The surface this binder covers on the chemotaxis protein CheW runs across several strands and their neighboring loops, and reaches the helical stretch near the start of the chain. It mixes hydrophobic side chains with charged ones and exposed backbone. The binder is a helical miniprotein of 87 residues.

Target sequence: MTANTIEQASLHEYLAYSLGEEGFAVDILKVREIRGYEPPTRIAGAPAHIRGVIDLRGTIVPIVDMRIHAGFANPKLDDSTVVIILDLGQRMVGMVVDGVSDVMRIGAKDIRPVPEMNGFDADYLTGLATHDGAMLMVVDVAALFRTMAGTAAVAEAA

Starting binder sequence: SNNPLLMNKKQLRIYMIVQFRKLAIAYMEKFAAKGKSKKFLKEFDKEALKALKKFLKKNKKKSKRKQYKEFKKFYKKYEKKFEKLLN

Modelled complex:
């Protein structure tokens, strides 16, 4: 009873966000807050996608620009740009994205598996969903930031 | 700093929805842990959604600053109300 009811109400709610023309979805339970973009405090020598850090009520939170991480050359900073502050359990991370668009329920049956692709393993992409005719990539943000820290030149920043 | 006011109105609306839905879900988990029925949880969720929709409609045409100010009051009011239902 209680597990099914909570699963229906909590595990099915997602925040839709965008990087360029691509749509993504993150579990709202991972979202601590959403903030308008303000330049963070820069860290000398950090990788380009690490914009810096902010002090969020006594906690230092790194700010990662997902557009730069995804390879966009000149990501815009305008009134649509937001920082999604994520709660990853043992730490918080801020994601800079091009915008947020909707909060929606997506049933587990409506999330399709990501096709396996040779030479590309994005284990943080946990599914594909359709909402209002648009495709959303469902992201496990804990996996995303664990992989980012452990698999590339980003490791020297962590 | 006053970061929600750096968003456009659409993004501020999304922020308010996320915050209130998270609050409601947190209390649904607490109610379930105290043995509240499936029927109670469904009615709670329905009423919380109704309250949120009414708030958004009432404040839709206000400035971003005023919407955020009213949202802080709305959030605190419902946090207290939900806590009373828990006890």
């Amino acid at each position: 009873m209680t597990a099914n009811t909570i699963e229906q109400a909590s595990l099915h709610e997602y925040l839709a966000y965008s990087l360029g023309e691509e749509g993504f979805a993150v579990d709202i339970l991972k979202v601590r807050e959403i903030r308008g973009y303000e330049p963070p405090t820069r860290i000398a020598g950090a990788p380009a996608h690490i914009r810096g850090v902010i002090d969020l009520r006594g906690t230092i939170v790194p700010i990662v620009d997902m557009r730069i991480h995804a390879g966009f050359a000149n990501p815009k900073l305008d009134d649509s740009t937001v920082v999604i502050i994520l709660d990853l359990g043992q730490r918080m991370v801020g994601m800079v994205v091009d915008g947020v668009s909707d909060v929606m329920r997506i049933g587990a049956k409506d999330i399709r598996p990501v096709p396996e692709m040779n030479g590309f393993d994005a284990d943080y992409l946990t599914g594909l969903a359709t909402h209002d005719g648009a495709m959303l990539m469902v992201v496990d943000v804990a996996a995303l930031f664990r992989t980012m820290a452990g698999t590339a030149a980003v490791a020297e920043a962590a | 700093s006053n970061n929600p006011l750096l968003m456009n109105k659409k993004q501020l609306r999304i922020y308010m929805i996320v915050q209130f839905r998270k609050l409601a879900i947190a209390y649904m988990e607490k109610f379930a842990a105290k043995g509240k029925s499936k029927k109670f949880l469904k009615e709670f969720d329905k009423e919380a959604l109704k309250a949120l929709k009414k708030f958004l409609k009432k404040n839709k045409k206000k400035s971003k600053r005023k919407q955020y100010k009213e949202f802080k009051k709305f959030y605190k009011k419902y946090e207290k109300k939900f806590e009373k239902l828990l006890n």

All structures and binding effects here come from a computer model, not from measurement. Each variant is compared with the parent sequence, meaning the best design so far, and every substitution is in the binder.

What happens when Ile14Asn is combined with Arg21Tyr?

Prediction: The pair is expected to hurt binding badly. In the parent, both sit on the first helix, where Ile14 rests against target Val100, Ser101 and Asp102, and Arg21 forms a salt bridge with target Glu13. The variant cannot be placed on CheW with confidence, so its contacts are unknown. Losing a hydrophobic anchor is one plausible cause, but either substitution could be responsible.

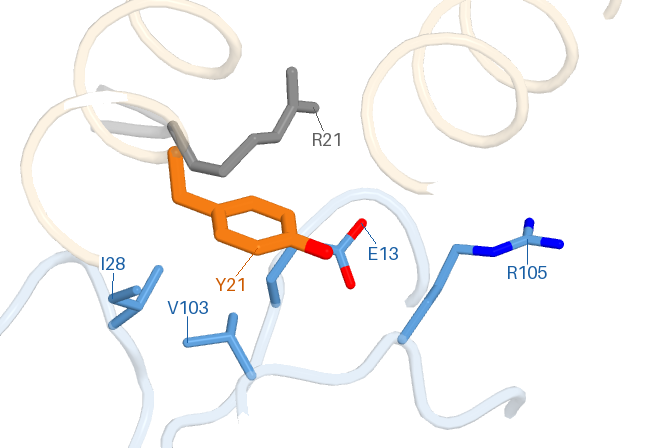
Arg21Tyr near target Glu13, Ile28, Val103 and Arg105, with the old side chain in gray, the new one in orange and target residues in blue. Throughout, dashed lines are the polar contacts of just the one model drawn; the description keeps to bonds found in a majority of the models.

How do Gln11Tyr and Glu29Asp fare, both on the first helix?

Prediction: This variant is expected to be a much weaker binder. Like glutamine, Tyr11 hydrogen-bonds to the backbone of target Ser80 and touches Val82 and Val100. The shorter Asp29 no longer reaches target Ile6, and binder Lys10 loses target Ser101. The ring may be awkwardly bulky here, though these modest contact changes hardly explain so large a drop.

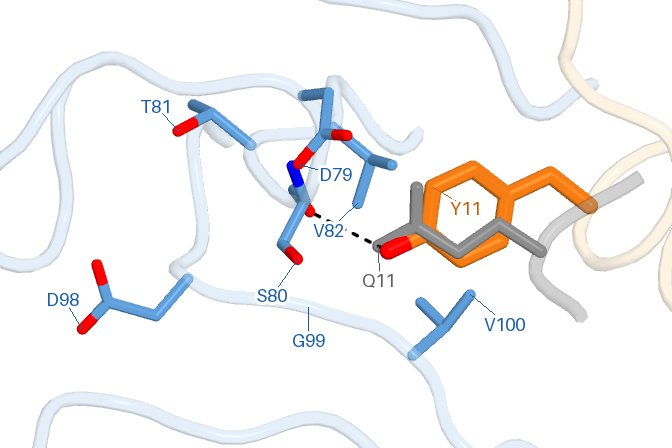
Gln11Tyr among target Asp79, Ser80, Val82 and Val100.

What about Lys10Phe with Ile14Met, one helical turn apart?

Prediction: Together they are predicted to weaken binding. Phe10 keeps lysine's contact with target Ser101 and adds Val100. Met14 holds target Val100 and Asp102 but gives up Ser101, while binder Lys22 loses some contact with target Val31. Flexible methionine may fit the strand less snugly than branched isoleucine, but its effect cannot be separated from that of Phe10.

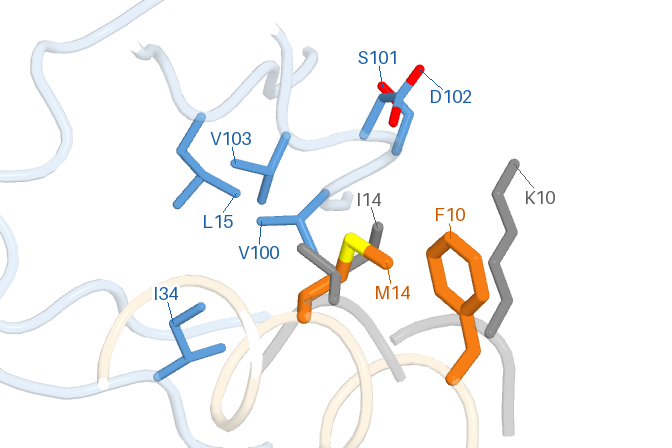
Ile14Met and Lys10Phe beside target Val100, Ser101, Asp102 and Val103.

What do Asn3His and Ile25Glu do?

Prediction: Binding is predicted to weaken sharply. Position 3, in the binder's opening loop, makes no lasting contact with either side chain. On the first helix, Ile25 lies against target Ser10 and Leu29. Glu25 keeps Leu29 but brings a negative charge close to target Glu13 and Asp27, making repulsion the likely culprit.

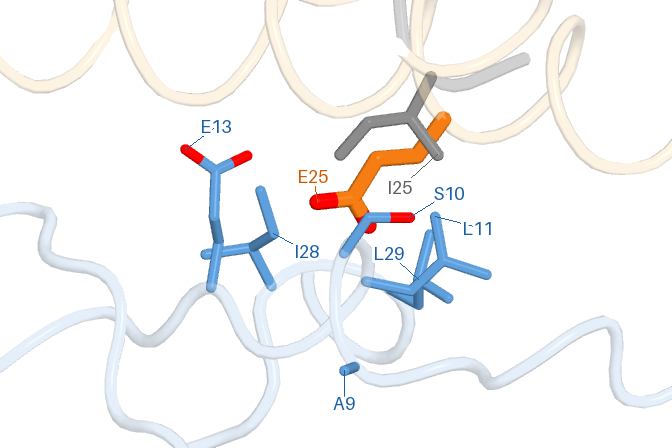
Ile25Glu near target Ser10, Leu11, Glu13 and Leu29.

How does the binder respond to Leu6Val and Lys72Glu?

Prediction: The combination is expected to help binding, and it becomes the parent sequence. In the opening loop, Val6 touches target Gly36 and Glu38 just as leucine does. Position 72, on the third helix, has no steady contact before or after its charge reverses. Binder Met28 gains target Leu11 and binder Tyr15 loosens from target Ile34, which leaves the improvement without a clear explanation.

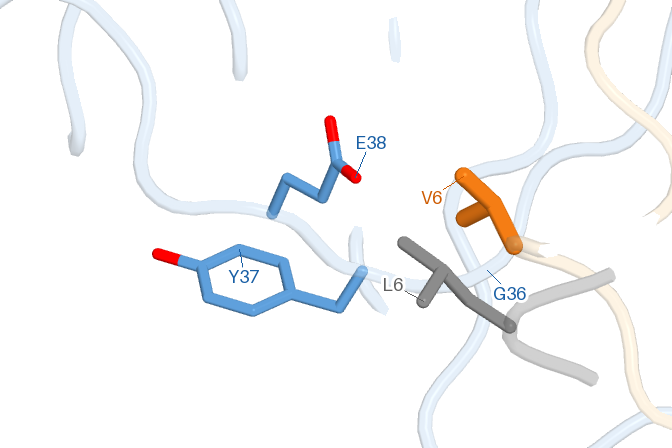
Leu6Val beside target Gly36, Tyr37 and Glu38.

What follows from Tyr15Ile together with Asp45Glu?

Prediction: The result is expected to be a weaker binder. Ile15 settles against target Ile34, which tyrosine only grazes. On the second helix, Glu45 preserves aspartate's salt bridge with target Arg105, but the longer side chain also approaches the like charge of Glu13. That repulsion may contribute, as may the loss of binder Gln19's hydrogen bond to the backbone of target Arg32.

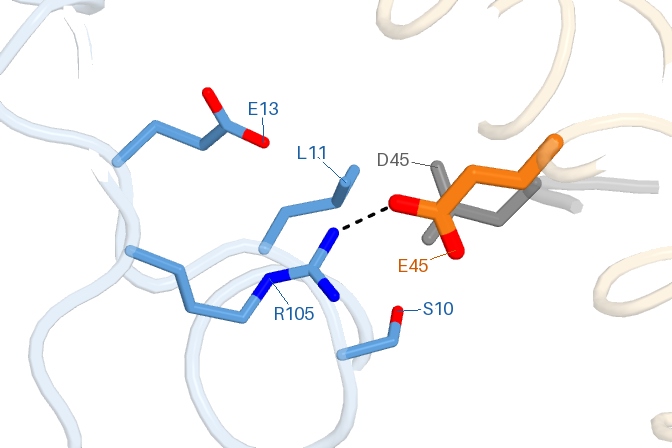
Asp45Glu with target Ser10, Leu11, Glu13 and Arg105.

And if Asn3Trp is paired with Tyr15Gln?

Prediction: These substitutions are predicted to strengthen binding, and both are carried forward. Trp3 lies against target Arg35, where asparagine has no stable partner, and a broad aromatic ring is a natural match for arginine. Gln15 replaces tyrosine's glancing contact with a closer fit against target Glu33 and Ile34, adding a hydrogen bond to the Ile34 backbone. Either or both could account for the gain.

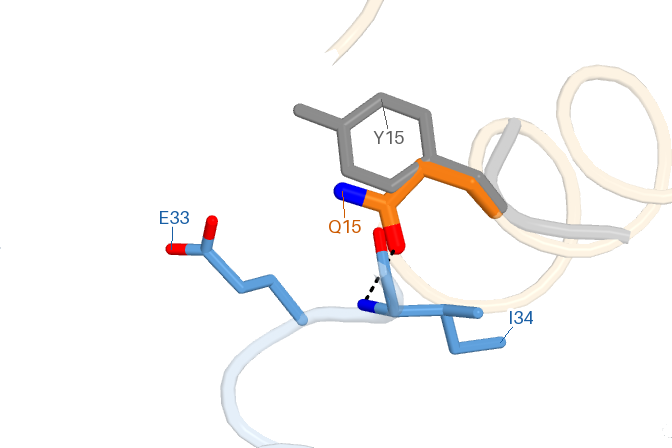
Tyr15Gln alongside target Glu33 and Ile34.

What is the effect of Val6Leu with Leu49Asn?

Prediction: Binding is expected to stay about the same, so the parent stands. Leu6 keeps target Glu38 but loses Gly36. Position 49, on the second helix, only brushes target Arg105 as either leucine or asparagine, which suggests that little depends on its chemistry.

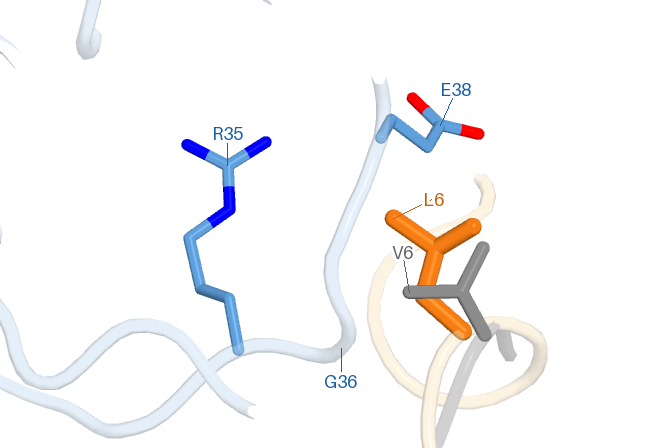
Val6Leu near target Arg35, Gly36 and Glu38.

Suppose Val6Leu comes with Phe31Tyr instead?

Prediction: No real change in binding is predicted. Leu6 again touches target Glu38 without Gly36. Position 31, on the first helix, stays clear of CheW with or without tyrosine's hydroxyl. Neither substitution is kept.

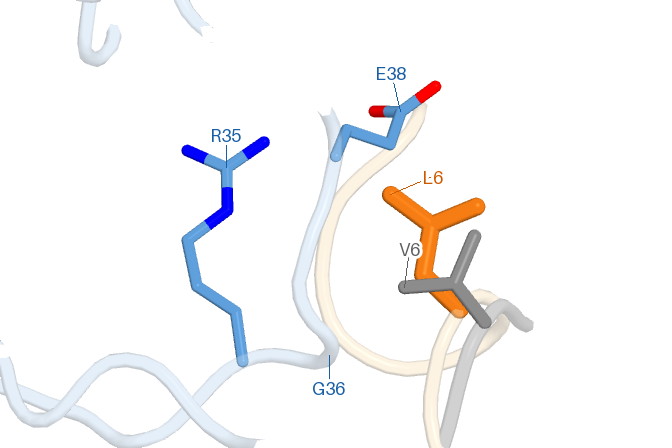
Val6Leu with target Arg35, Gly36 and Glu38 around it.

How do Val18Ile and Arg21Glu play out on the first helix?

Prediction: This variant is expected to bind about as well as the parent, which stays in place. Ile18 keeps target Val31 and trades Ile28 for Leu15, remaining among hydrophobic neighbors. Arg21 pairs with target Glu13 while sitting near the like charge of Arg105. Glu21 reverses this, pairing with Arg105 while sitting near Glu13. Either charge apparently finds one partner and one opponent.

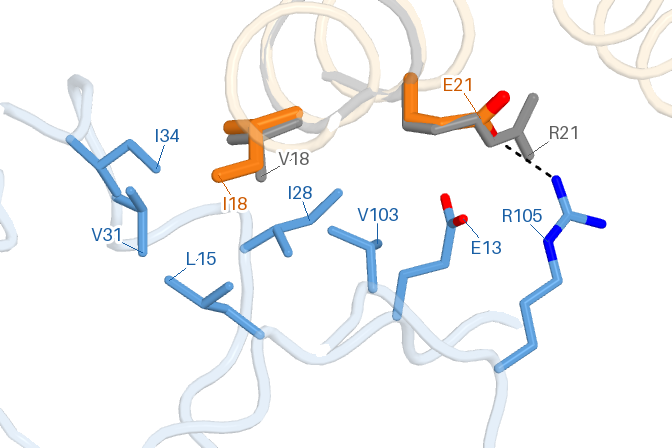
Val18Ile and Arg21Glu among target Glu13, Leu15, Ile28, Val31 and Arg105.

What comes of Val6Leu plus Ala32Tyr?

Prediction: The pair is expected neither to help nor to hurt, and is set aside. Leu6 holds target Glu38 but not Gly36. On the first helix, Ala32 skims target Thr2 and Ile6, whereas the larger tyrosine leans on Met1 and Ile6. Extra contact at this tip of the target chain seems to add little.

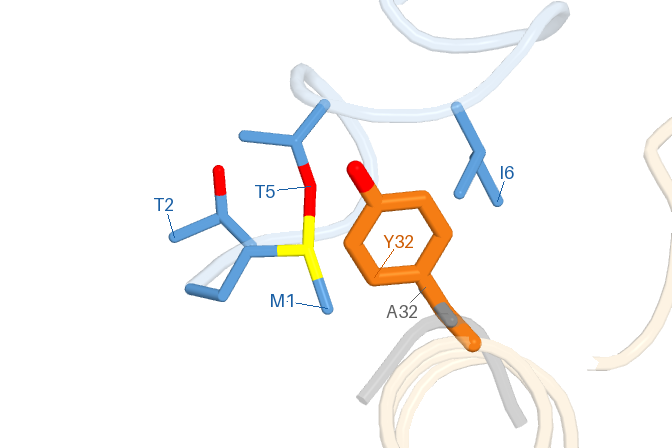
Ala32Tyr near target Met1, Thr2, Thr5 and Ile6.

What if Lys10Glu accompanies Leu49Asn?

Prediction: Modelled binding is essentially unchanged, and the parent is retained. Glu10 weakens lysine's contact with target Ser101 to a light touch, while Asn49 remains at the fringe of target Arg105. Lys10 has no salt bridge to lose, which may be why reversing its charge is tolerated.

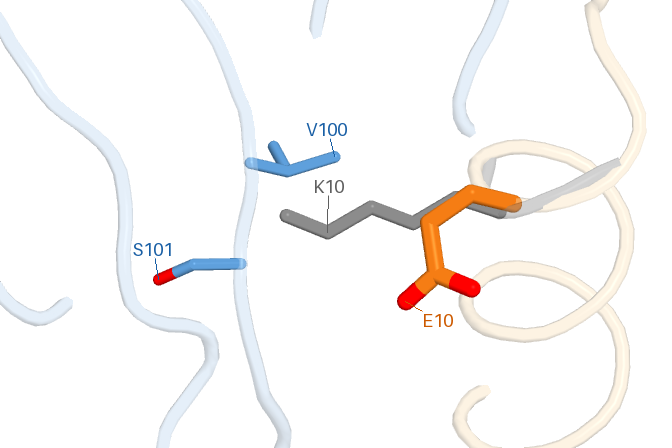
Lys10Glu beside target Val100 and Ser101.

Where does Val6Leu with Gln11Ser lead?

Prediction: This variant is expected to be a stronger binder, and it takes over as the parent sequence. Leu6 touches both target Gly36 and Glu38. Ser11 gives up glutamine's hydrogen bonds to the backbone of target Asp79 and Ser80, and only grazes Ser80, Val82 and Val100. In the opening loop, however, binder Met7 now meets target Gly36 and Val82, and binder Asn8 forms a backbone-to-backbone hydrogen bond with target Asp79.

Since Val6Leu makes little predicted difference in other pairings, serine is the likelier source of the gain. A small side chain may leave room for the loop to settle against CheW.

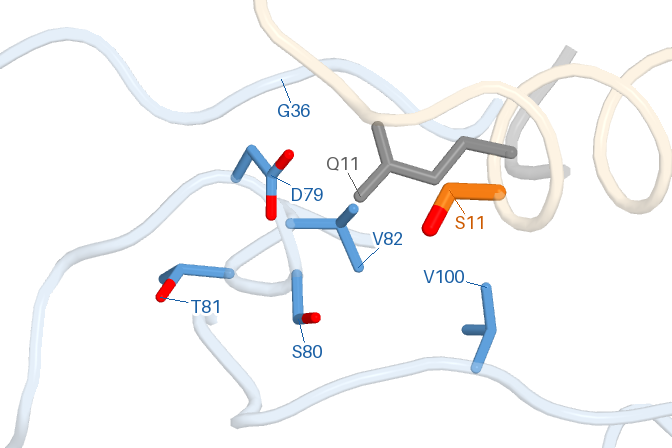
Gln11Ser near target Asp79, Ser80, Val82 and Val100.

What happens when Lys10Phe and Arg21Tyr are combined?

Prediction: They are predicted to weaken binding severely. Phe10 touches target Ser101, as lysine does. Tyr21 exchanges the salt bridge for contact with target Glu13, Ile28 and Val103, while binder Val18 loses target Ile28 and Val31, and binder Ile14 loses target Asp102. The ring at 21 may displace its neighbors from the surface. Both substitutions also appear in earlier variants predicted to be weaker, though neither is tested alone.

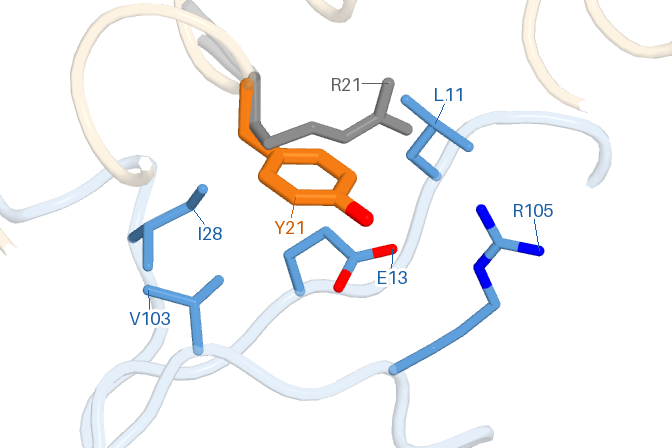
Arg21Tyr among target Leu11, Glu13, Ile28, Val103 and Arg105.

How do Ser1Thr and Leu6Val fare in the opening loop?

Prediction: Binding is expected to hold level, so neither is adopted. Thr1 loses serine's faint contact with target Arg35. Val6 keeps target Gly36 and Glu38, although binder Met7 slips off Gly36. Leucine and valine again appear interchangeable here.

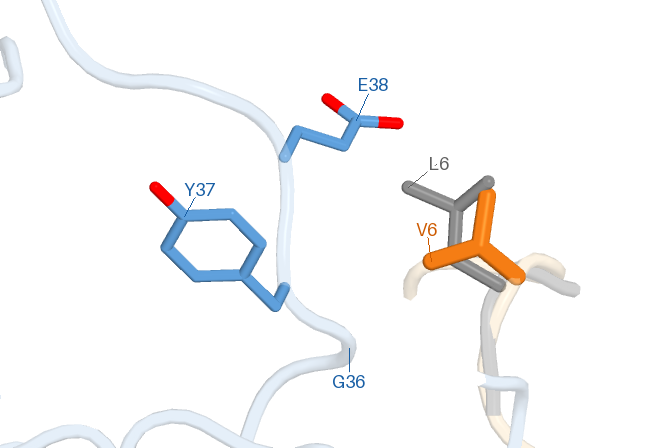
Leu6Val next to target Gly36, Tyr37 and Glu38.

The best design overall is the one produced by Val6Leu and Gln11Ser. It differs from the start by Asn3Trp, Gln11Ser, Tyr15Gln and Lys72Glu, with position 6 back at leucine. It is predicted to bind far more strongly than the starting design, and its interface is modelled with confidence.

Final binder sequence: SNWPLLMNKKSLRIQMIVQFRKLAIAYMEKFAAKGKSKKFLKEFDKEALKALKKFLKKNKKKSKRKQYKEFEKFYKKYEKKFEKLLN

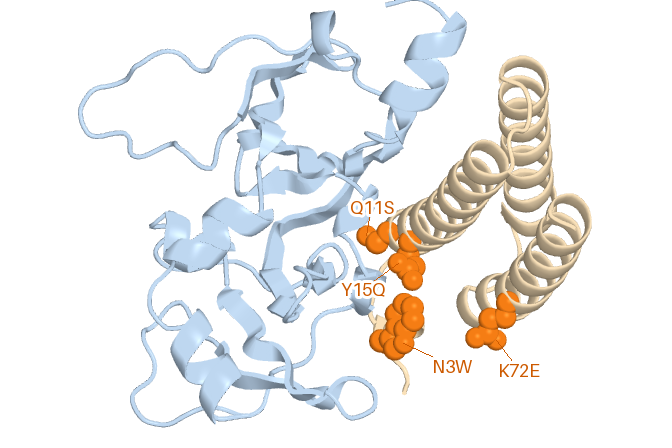
The final complex, with the target in pale blue, the binder in pale orange and side chains that differ from the start as orange spheres.

For this face of CheW, the predictions favor a helix with aliphatic side chains at binder positions 14, 17, 18 and 25, covering target Val100, Val103, Ile28, Val31 and Leu29. Alongside them, binder Gln15, Gln19 and Lys22 hydrogen-bond to the backbone of target Ile34, Arg32 and Val31. Either arginine or glutamate appears acceptable at binder position 21, between target Glu13 and Arg105, while binder Asp45 pairs with Arg105.

At the opening loop, the favored arrangement has binder Trp3 against target Arg35, leucine or valine at 6, and a small residue nearby at 11, with binder Met7 and Asn8 reaching target Val82 and Asp79. Although the substitutions all come in pairs, the predictions argue against aromatic rings at binder positions 10, 11 and 21, replacing Ile14 with asparagine or methionine, and glutamate at 25 or 45, where it approaches target Glu13.